# Mutating a nanobody against a MoaD/ThiS family protein

The target is a MoaD/ThiS family protein from Nitrospirota: MVTVLVFGLTLRDAVGETEFELEVPEPTTVRKLVEANQDRMGPLLQFLLNREMMIAVNKKVSGEDTVVKDGDIVKFSHQSRTSYDGTRDIPI

The starting binder is a nanobody (VHH): EVQLVESGGGLVQAGGSLRLSCAASGSISSASWVGWYRQAPGKQRVVVASINSGGTTYYSNSVKGRFTISRDNAKNTVYLQMNSLKPEDTAVYYCWLRLSGSTDYWGQGTQVTVSS

Computed backbone of the complex, before any changes:
């Protein structure tokens, strides 16, 4: 089981849950975990795509391609867009 | 490096339809996501619809049920069928892709104007 933690009012309002477990039968990535569980985490996709979500895996700041395996803890927090934090404003 | 070229924008009356196309200079099959963003006057550019390499789609709530994203990997082309258009859909629409490693590439944009 992978534990998912959802932090902050914005993401919690979107998801409707604050903590839950998902079966992860083989190693995956944060992005694929969200894609495969859209019935629970579909509302998070807008924040992931718009670069408005910070990701941590096992308390380490991580990205959408970070590997997630059985026993891991994945934390999602809302993050405002900035060009400084690796979030990129659209050019032009 | 990937170059993206949009087409199909224009002026349409509310309730009408448009189909946007985006031609990529390279293969889109390996992109984590490919799709469309839009930027309305005075607003940030935001995701409208996307499709991943496995065919899984995402739609923003504002366009669900009205817009359909699709792709043709043989032609390296992604499409956005926009039905039941509303004045609030007026924006510049950008073709976009995200590669693994979280790098975004953007097209030049195509204007869509929906008149009431």
């Amino acid at each position: 089981m992978v534990t998912v933690l959802v932090f902050g009012l914005t993401l919690r309002d979107a998801v409707g849950e604050t903590e839950f477990e998902l079966e992860v039968p083989e190693p995956t990535t944060v992005r694929k975990l969200v894609e495969a569980n859209q019935d629970r985490m579909g509302p998070l996709l807008q924040f992931l795509l718009n670069r408005e979500m910070m990701i941590a895996v096992n308390k380490k700041v991580s990205g959408e391609d970070t590997v997630v395996k059985d026993g891991d803890i994945v934390k999602f927090s809302h993050q405002s867009r900035t060009s400084y934090d690796g979030t990129r404003d659209i050019p032009i | 490096e990937v170059q993206l070229v949009e087409s199909g924008g224009g002026l349409v009356q509310a309730g009408g339809s448009l189909r946007l196309s985006c031609a990529a200079s390279g293969s889109i099959s390996s992109a984590s996501w490919v799709g469309w963003y839009r930027q309305a006057p005075g607003k940030q550019r935001v995701v409208v619809a996307s499709i991943n390499s496995g065919g899984t789609t995402y739609y923003s709530n504002s366009v669900k049920g009205r817009f359909t994203i699709s792709r043709d990997n043989a032609k390296n082309t992604v499409y956005l069928q926009m039905n039941s258009l509303k004045p609030e859909d007026t924006a510049v629409y950008y073709c976009w892709l995200r590669l693994s490693g979280s790098t975004d590439y953007w097209g030049q944009g195509t204007q869509v104007t929906v008149s009431s």

The site combines a helical surface of the target, including R31, E35, L45 and L49, with loops carrying R51, E64, D65 and R81. All three of the binder's CDR loops contact it, as do framework residues such as Y37 and V47. Numbering is sequential along each chain and follows no antibody convention.

Every structure here is predicted, and every outcome is computed from those structures rather than measured. Each round mutates the baseline, the best design so far.

## Round 1: R98→G

In the binder's CDR3, R98 forms a salt bridge with target E64, hydrogen-bonds to the backbone of L48 and L49, and packs against L49 and the like-charged R51. With glycine here, the design ranks far lower. No reliable complex emerges, probably because glycine has no side chain to link the target's helix and loop.

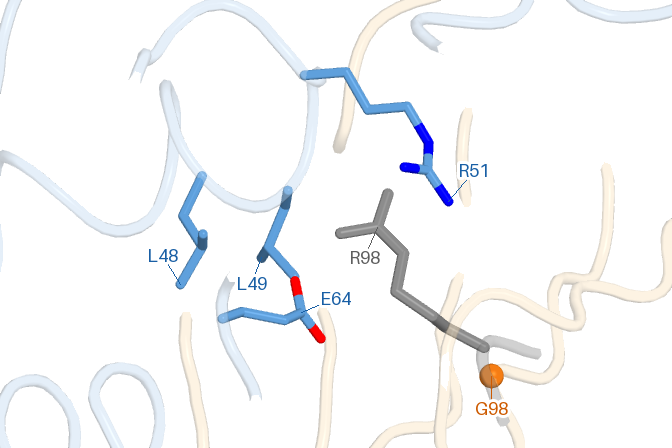
R98→G overlaid on the baseline pose near target L48, L49, R51 and E64, with the old side chain gray, the new residue orange and the target blue. In every panel, a dashed line is a polar contact in that particular model; some don't hold up in repeat predictions, and the text doesn't count them.

## Round 2: W33→S/R98→G/D104→P

Binder W33, in CDR1, lies against target R31, E35, L45 and L49. In CDR3, R98 and D104 pair with target E64 and R51, respectively. The calculation strongly disfavors the combination and finds no dependable pose. R98→G alone does as much, so the other mutations cannot be judged.

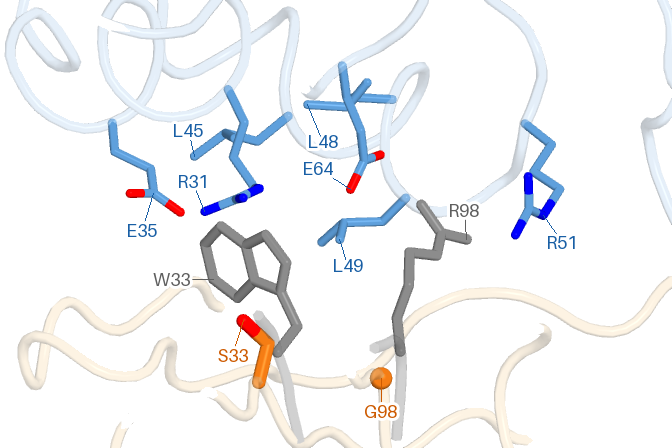
W33→S/R98→G overlaid on the baseline pose near target R31, E35, L49 and E64.

## Round 3: G101→R

The backbone of CDR3 residue G101 hydrogen-bonds to target D65. The arginine variant ranks much lower, with no convincing placement on the target. A positive charge might seem to suit the acidic E64 and D65, but nearby opposite charges are evidently not enough.

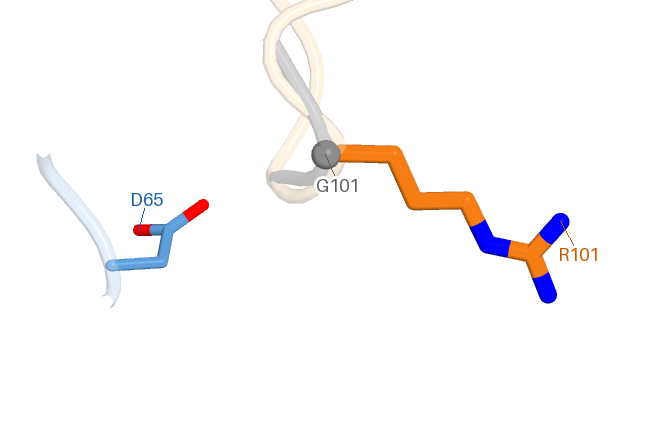
G101→R beside target D65.

## Round 4: R98→W

Tryptophan replaces the arginine that links target E64 to the L48 and L49 backbone. It is heavily disfavored, and the pose becomes uncertain. Since neither a large ring nor glycine serves, the position probably depends on arginine's charge and hydrogen-bond donors.

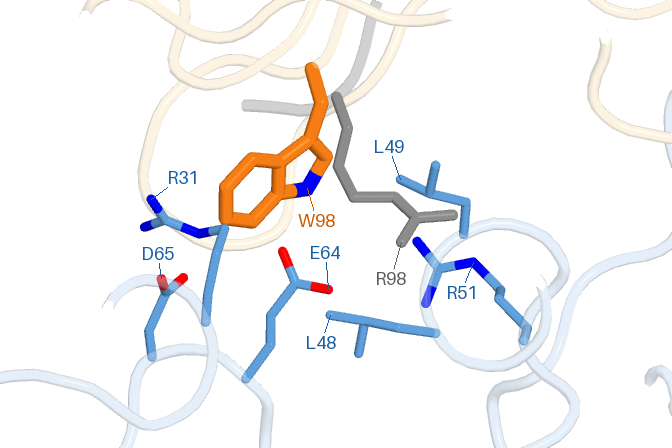
R98→W overlaid on the baseline pose near target L48, L49, R51 and E64.

## Round 5: W33→F/N52→K/R98→K

Binder W33 covers the target's helical surface, N52 in CDR2 hydrogen-bonds to target E35, and R98 pairs with target E64. The design ranks far lower and lacks a trustworthy pose. Lysine keeps the charge at 98 without arginine's forked tip, but any of these mutations could be responsible.

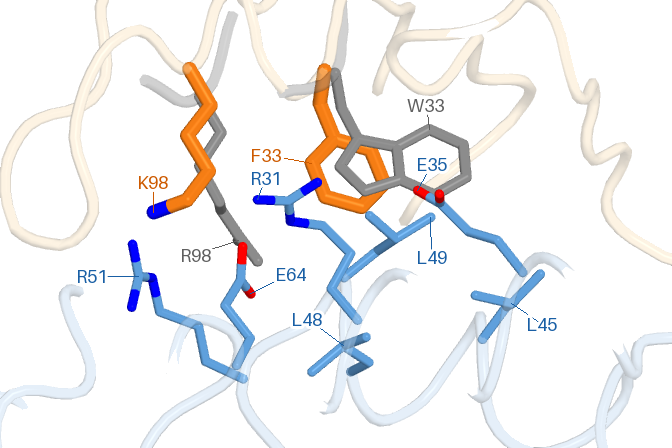
W33→F/R98→K overlaid on the baseline pose near target R31, E35, L49 and E64.

## Round 6: V34→S/S53→E/D104→Y

Binder V34 and S53 make no lasting target contact, while D104 pairs with target R51. This set is strongly disfavored, leaving the complex unresolved. Losing the salt bridge may matter, as may a polar serine at 34, a position that usually faces the nanobody's core.

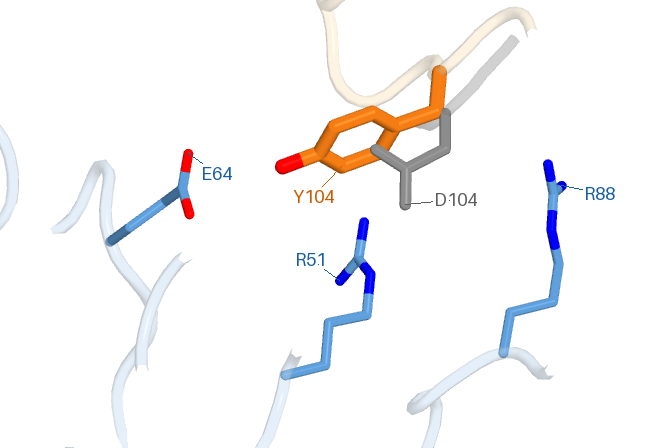
D104→Y overlaid on the baseline pose near target R51, E64 and R88.

## Round 7: N52→F/S100→H/D104→F

Binder N52 bonds to target E35, S100 in CDR3 grazes D65, and D104 pairs with R51. The variant falls far below the baseline, without a credible pose. Phenylalanine can replace neither the hydrogen bond nor the salt bridge, though the individual effects are unknown.

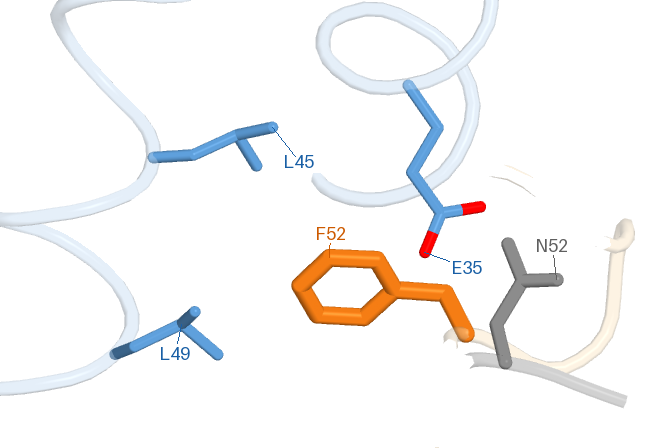
N52→F overlaid on the baseline pose near target E35, L45 and L49.

## Round 8: S100→K/G101→E/D104→E

Within CDR3, S100 grazes target D65, the G101 backbone bonds to D65, and D104 pairs with R51. The design ranks higher and becomes the baseline.

Binder E104 preserves the salt bridge, while K100 only brushes target E64 and D65. Binder E101 packs against target G63 and E64, hydrogen-bonds to the E64 backbone, and uses its own backbone to bond to R51 and D65. This fit may outweigh its closeness to like charges, although no mutation can take sole credit. Elsewhere, binder N52 gains packing on target E35, W33 leaves L45, and R98 loses its L48 bond and L49 packing.

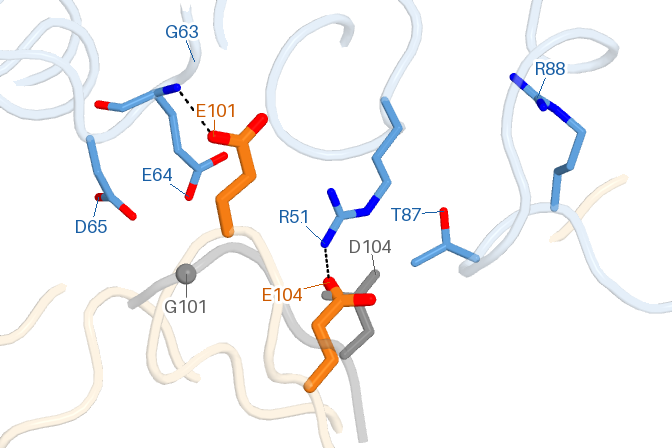
G101→E/D104→E beside target R51, G63, E64 and D65.

## Round 9: T56→R

In CDR2, T56 makes only glancing contact with target Q38. The calculation strongly disfavors arginine in this baseline. It yields no reliable pose, and the loss of so light a contact does not explain why.

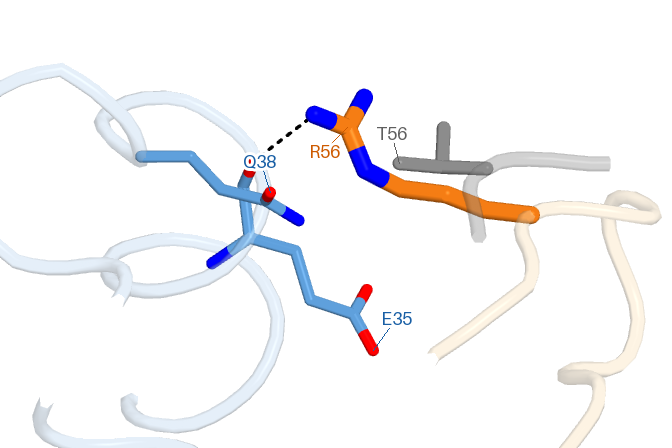
T56→R beside target E35 and Q38.

## Round 10: W33→Y/N52→T/Y58→W

Binder W33 now touches target R31, E35, L48, L49 and E64, and both it and N52 hydrogen-bond to E35. Y58, in CDR2, rests on target L45, Q46 and L49. The combination is favored, and all three mutations are carried forward.

Binder Y33 retains the E35 bond and packs against target R31, E35 and L49, while T52 only skims E35. Binder W58 lies on target L45 and Q46 and adds a hydrogen bond to the G42 backbone, and R98 regains its packing on L49. The rings may suit this helical surface because they combine flat faces with hydrogen-bond donors, but their contributions are not separated.

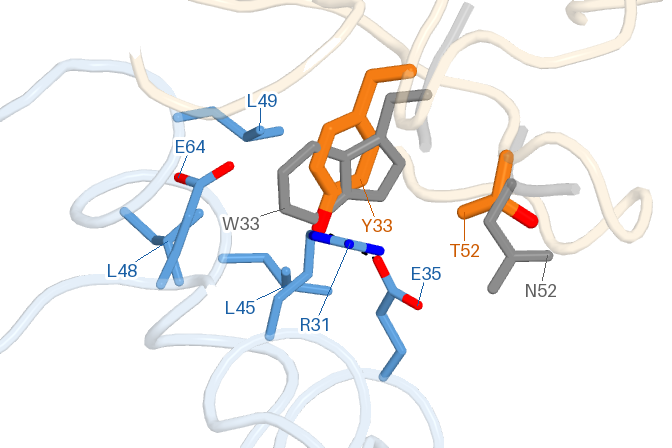
W33→Y/N52→T beside target R31, E35, L45 and L49.

## Round 11: R98→L/S102→I/E104→Q

Binder R98 and E104 form salt bridges with target E64 and R51, respectively, while S102 has no persistent contact. The design ranks much lower, with no dependable pose. Removing both charged pairs is a plausible cause, consistent with the earlier replacements of R98.

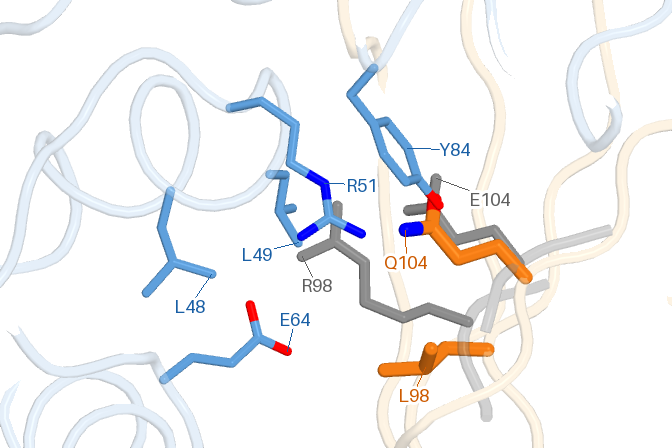
R98→L/E104→Q overlaid on the baseline pose near target L49, R51 and E64.

## Round 12: S32→E/Y33→N/E101→Y

In CDR1, S32 touches target R31, and Y33 spans R31, E35 and L49. Binder E101 fits against the target's G63–D65 loop. The trio is heavily disfavored, and its placement is uncertain. Losing the ring at 33 or the fit at 101 could outweigh any attraction between binder E32 and target R31.

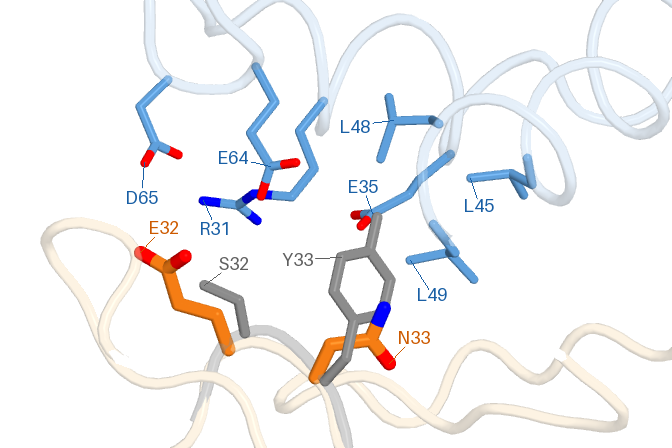
S32→E/Y33→N overlaid on the baseline pose near target R31, E35 and L49.

## Round 13: S50→F/W58→H/K100→D

Binder S50, in CDR2, grazes target L49. W58 contacts target G42, L45 and Q46, and K100 brushes E64 and D65. The variant ranks far lower.

Binder F50 packs against target L45, Q46 and L49, H58 bonds to Q38, and D100 makes no stable contact. However, the pose shifts: binder S32 and Y33 leave target R31, while R98 loses its L49 backbone bond and nears the like-charged R31. The new packing seems to come at the expense of established contacts.

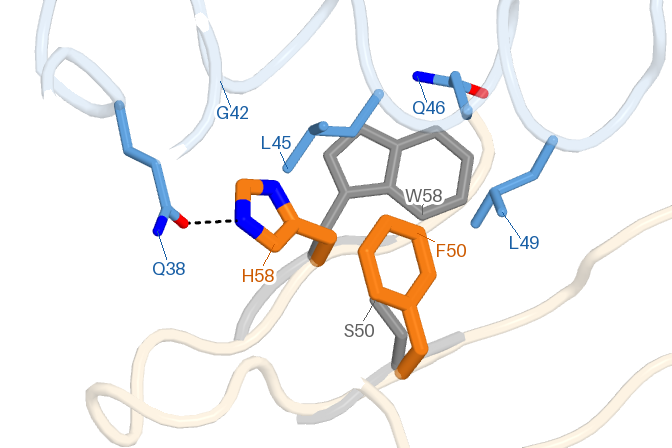
S50→F/W58→H near target Q38, G42, L45, Q46 and L49, with the baseline binder overlaid on the new pose.

## Round 14: S50→E/T52→K/K100→R

Binder S50, T52 and K100 lightly touch target L49, E35 and the E64–D65 pair, respectively. The calculation ranks this design far lower and settles on no pose. Burying glutamate beside the hydrophobic L49 could be costly, but that mutation is not isolated.

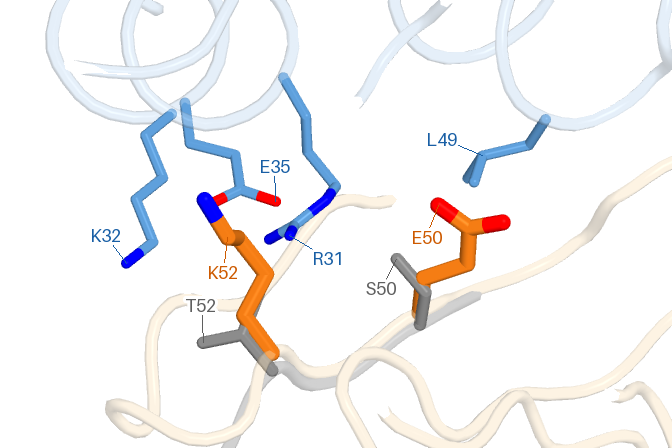
S50→E/T52→K overlaid on the baseline pose near target R31, K32, E35 and L49.

## Round 15: E101→Y

Binder E101 packs against target G63 and E64 and hydrogen-bonds with R51, E64 and D65. Tyrosine is strongly disfavored. It keeps only the backbone bond to D65, and gains elsewhere, including a bond from binder S102 to target R51, do not compensate. Glutamate's fit to this loop probably matters more than its unfavorable charge.

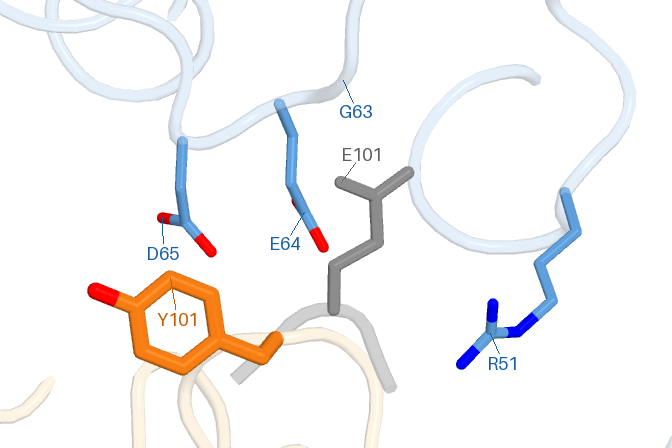
E101→Y beside target R51, G63, E64 and D65.

## Round 16: Y33→L

Binder Y33 packs against target R31, E35 and L49 and hydrogen-bonds to E35. With leucine, the design ranks much lower. L33 touches only L49, and the pose shifts: binder S32 leaves target R31, R98 loses its L49 bond and approaches R31, and E101 loses its R51 bond. A broad ring with a donor appears to keep the whole interface aligned.

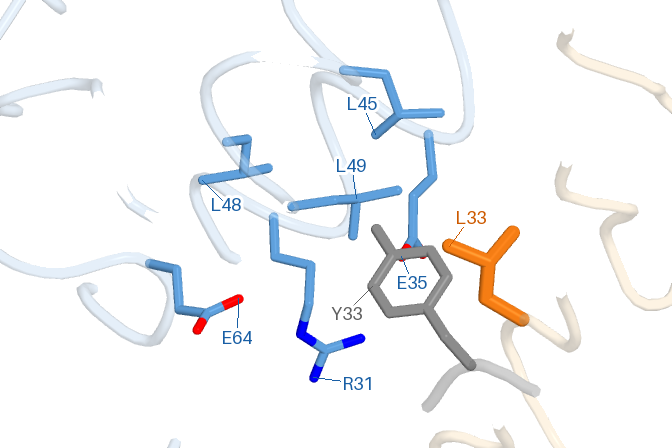
Y33→L beside target R31, E35 and L49.

## Round 17: Y33→F/R98→L/E101→R

Binder Y33 bonds to target E35, R98 pairs with E64, and E101 fits the G63–D65 loop. The combination is heavily disfavored and gives no reliable complex. All three positions have proved sensitive individually, so tyrosine's hydroxyl cannot be singled out.

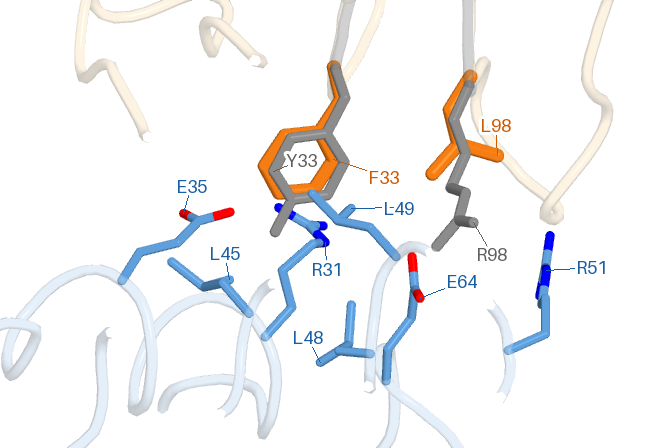
Y33→F/R98→L overlaid on the baseline pose near target E35, L49, R51 and E64.

## Round 18: T56→R

Binder T56 still grazes target Q38, but the baseline now carries Y33, T52 and W58. Here arginine ranks higher and is kept.

Binder R56 packs along target E35 and Q38 and hydrogen-bonds to the E35 backbone. The binder's T57 backbone gains a bond to Q38, and W58 gains packing on L49. Only the round 10 mutations distinguish this variant from that of round 9, so they probably create a setting in which arginine can reach the helix.

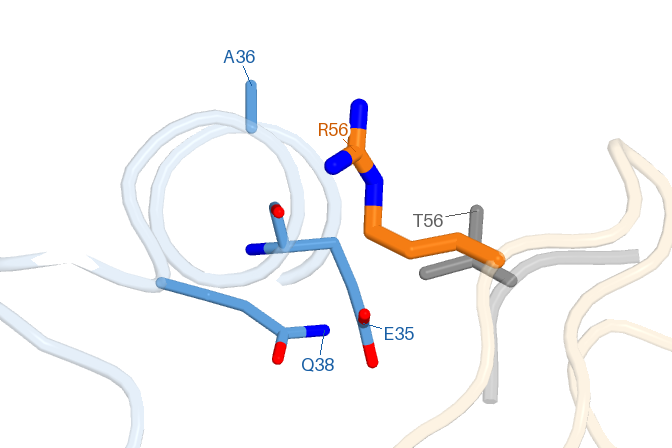
T56→R beside target E35, A36 and Q38.

## The resulting design

The best design carries W33→Y/N52→T/T56→R/Y58→W/S100→K/G101→E/D104→E. It ranks far higher than the start and has a confidently predicted interface.

Its sequence is: EVQLVESGGGLVQAGGSLRLSCAASGSISSASYVGWYRQAPGKQRVVVASITSGGRTWYSNSVKGRFTISRDNAKNTVYLQMNSLKPEDTAVYYCWLRLKESTEYWGQGTQVTVSS

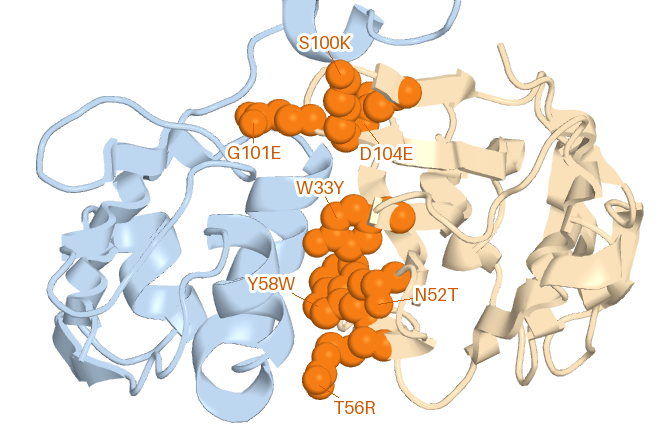
The final complex, with the target pale blue, the binder pale orange and the mutated side chains as orange spheres.

## What this target wants from a binder

On the target's helical surface, the predictions favor aromatic residues that can also hydrogen-bond: binder Y33 across target R31, E35 and L49, and W58 over G42, L45 and Q46. Arginine at 56 extends this contact to target Q38, but is favored only with Y33, T52 and W58 in place. Binder Y37, V47 and W96, never varied, also contact target L49.

At the target's loops, the predictions favor binder R98, linking target E64 to the L49 backbone, and E101, fitted against G63–D65. Every favored design also keeps an acid at 104 opposite target R51, although that position is never tested alone.

The calculation argues against replacing R98, putting leucine at 33, or placing arginine or tyrosine at 101. Large or charged residues at 50 and 52 are suspect, but only on evidence from combinations. Charge matching alone is a poor guide here, and a mutation's predicted value can reverse when its neighbors change.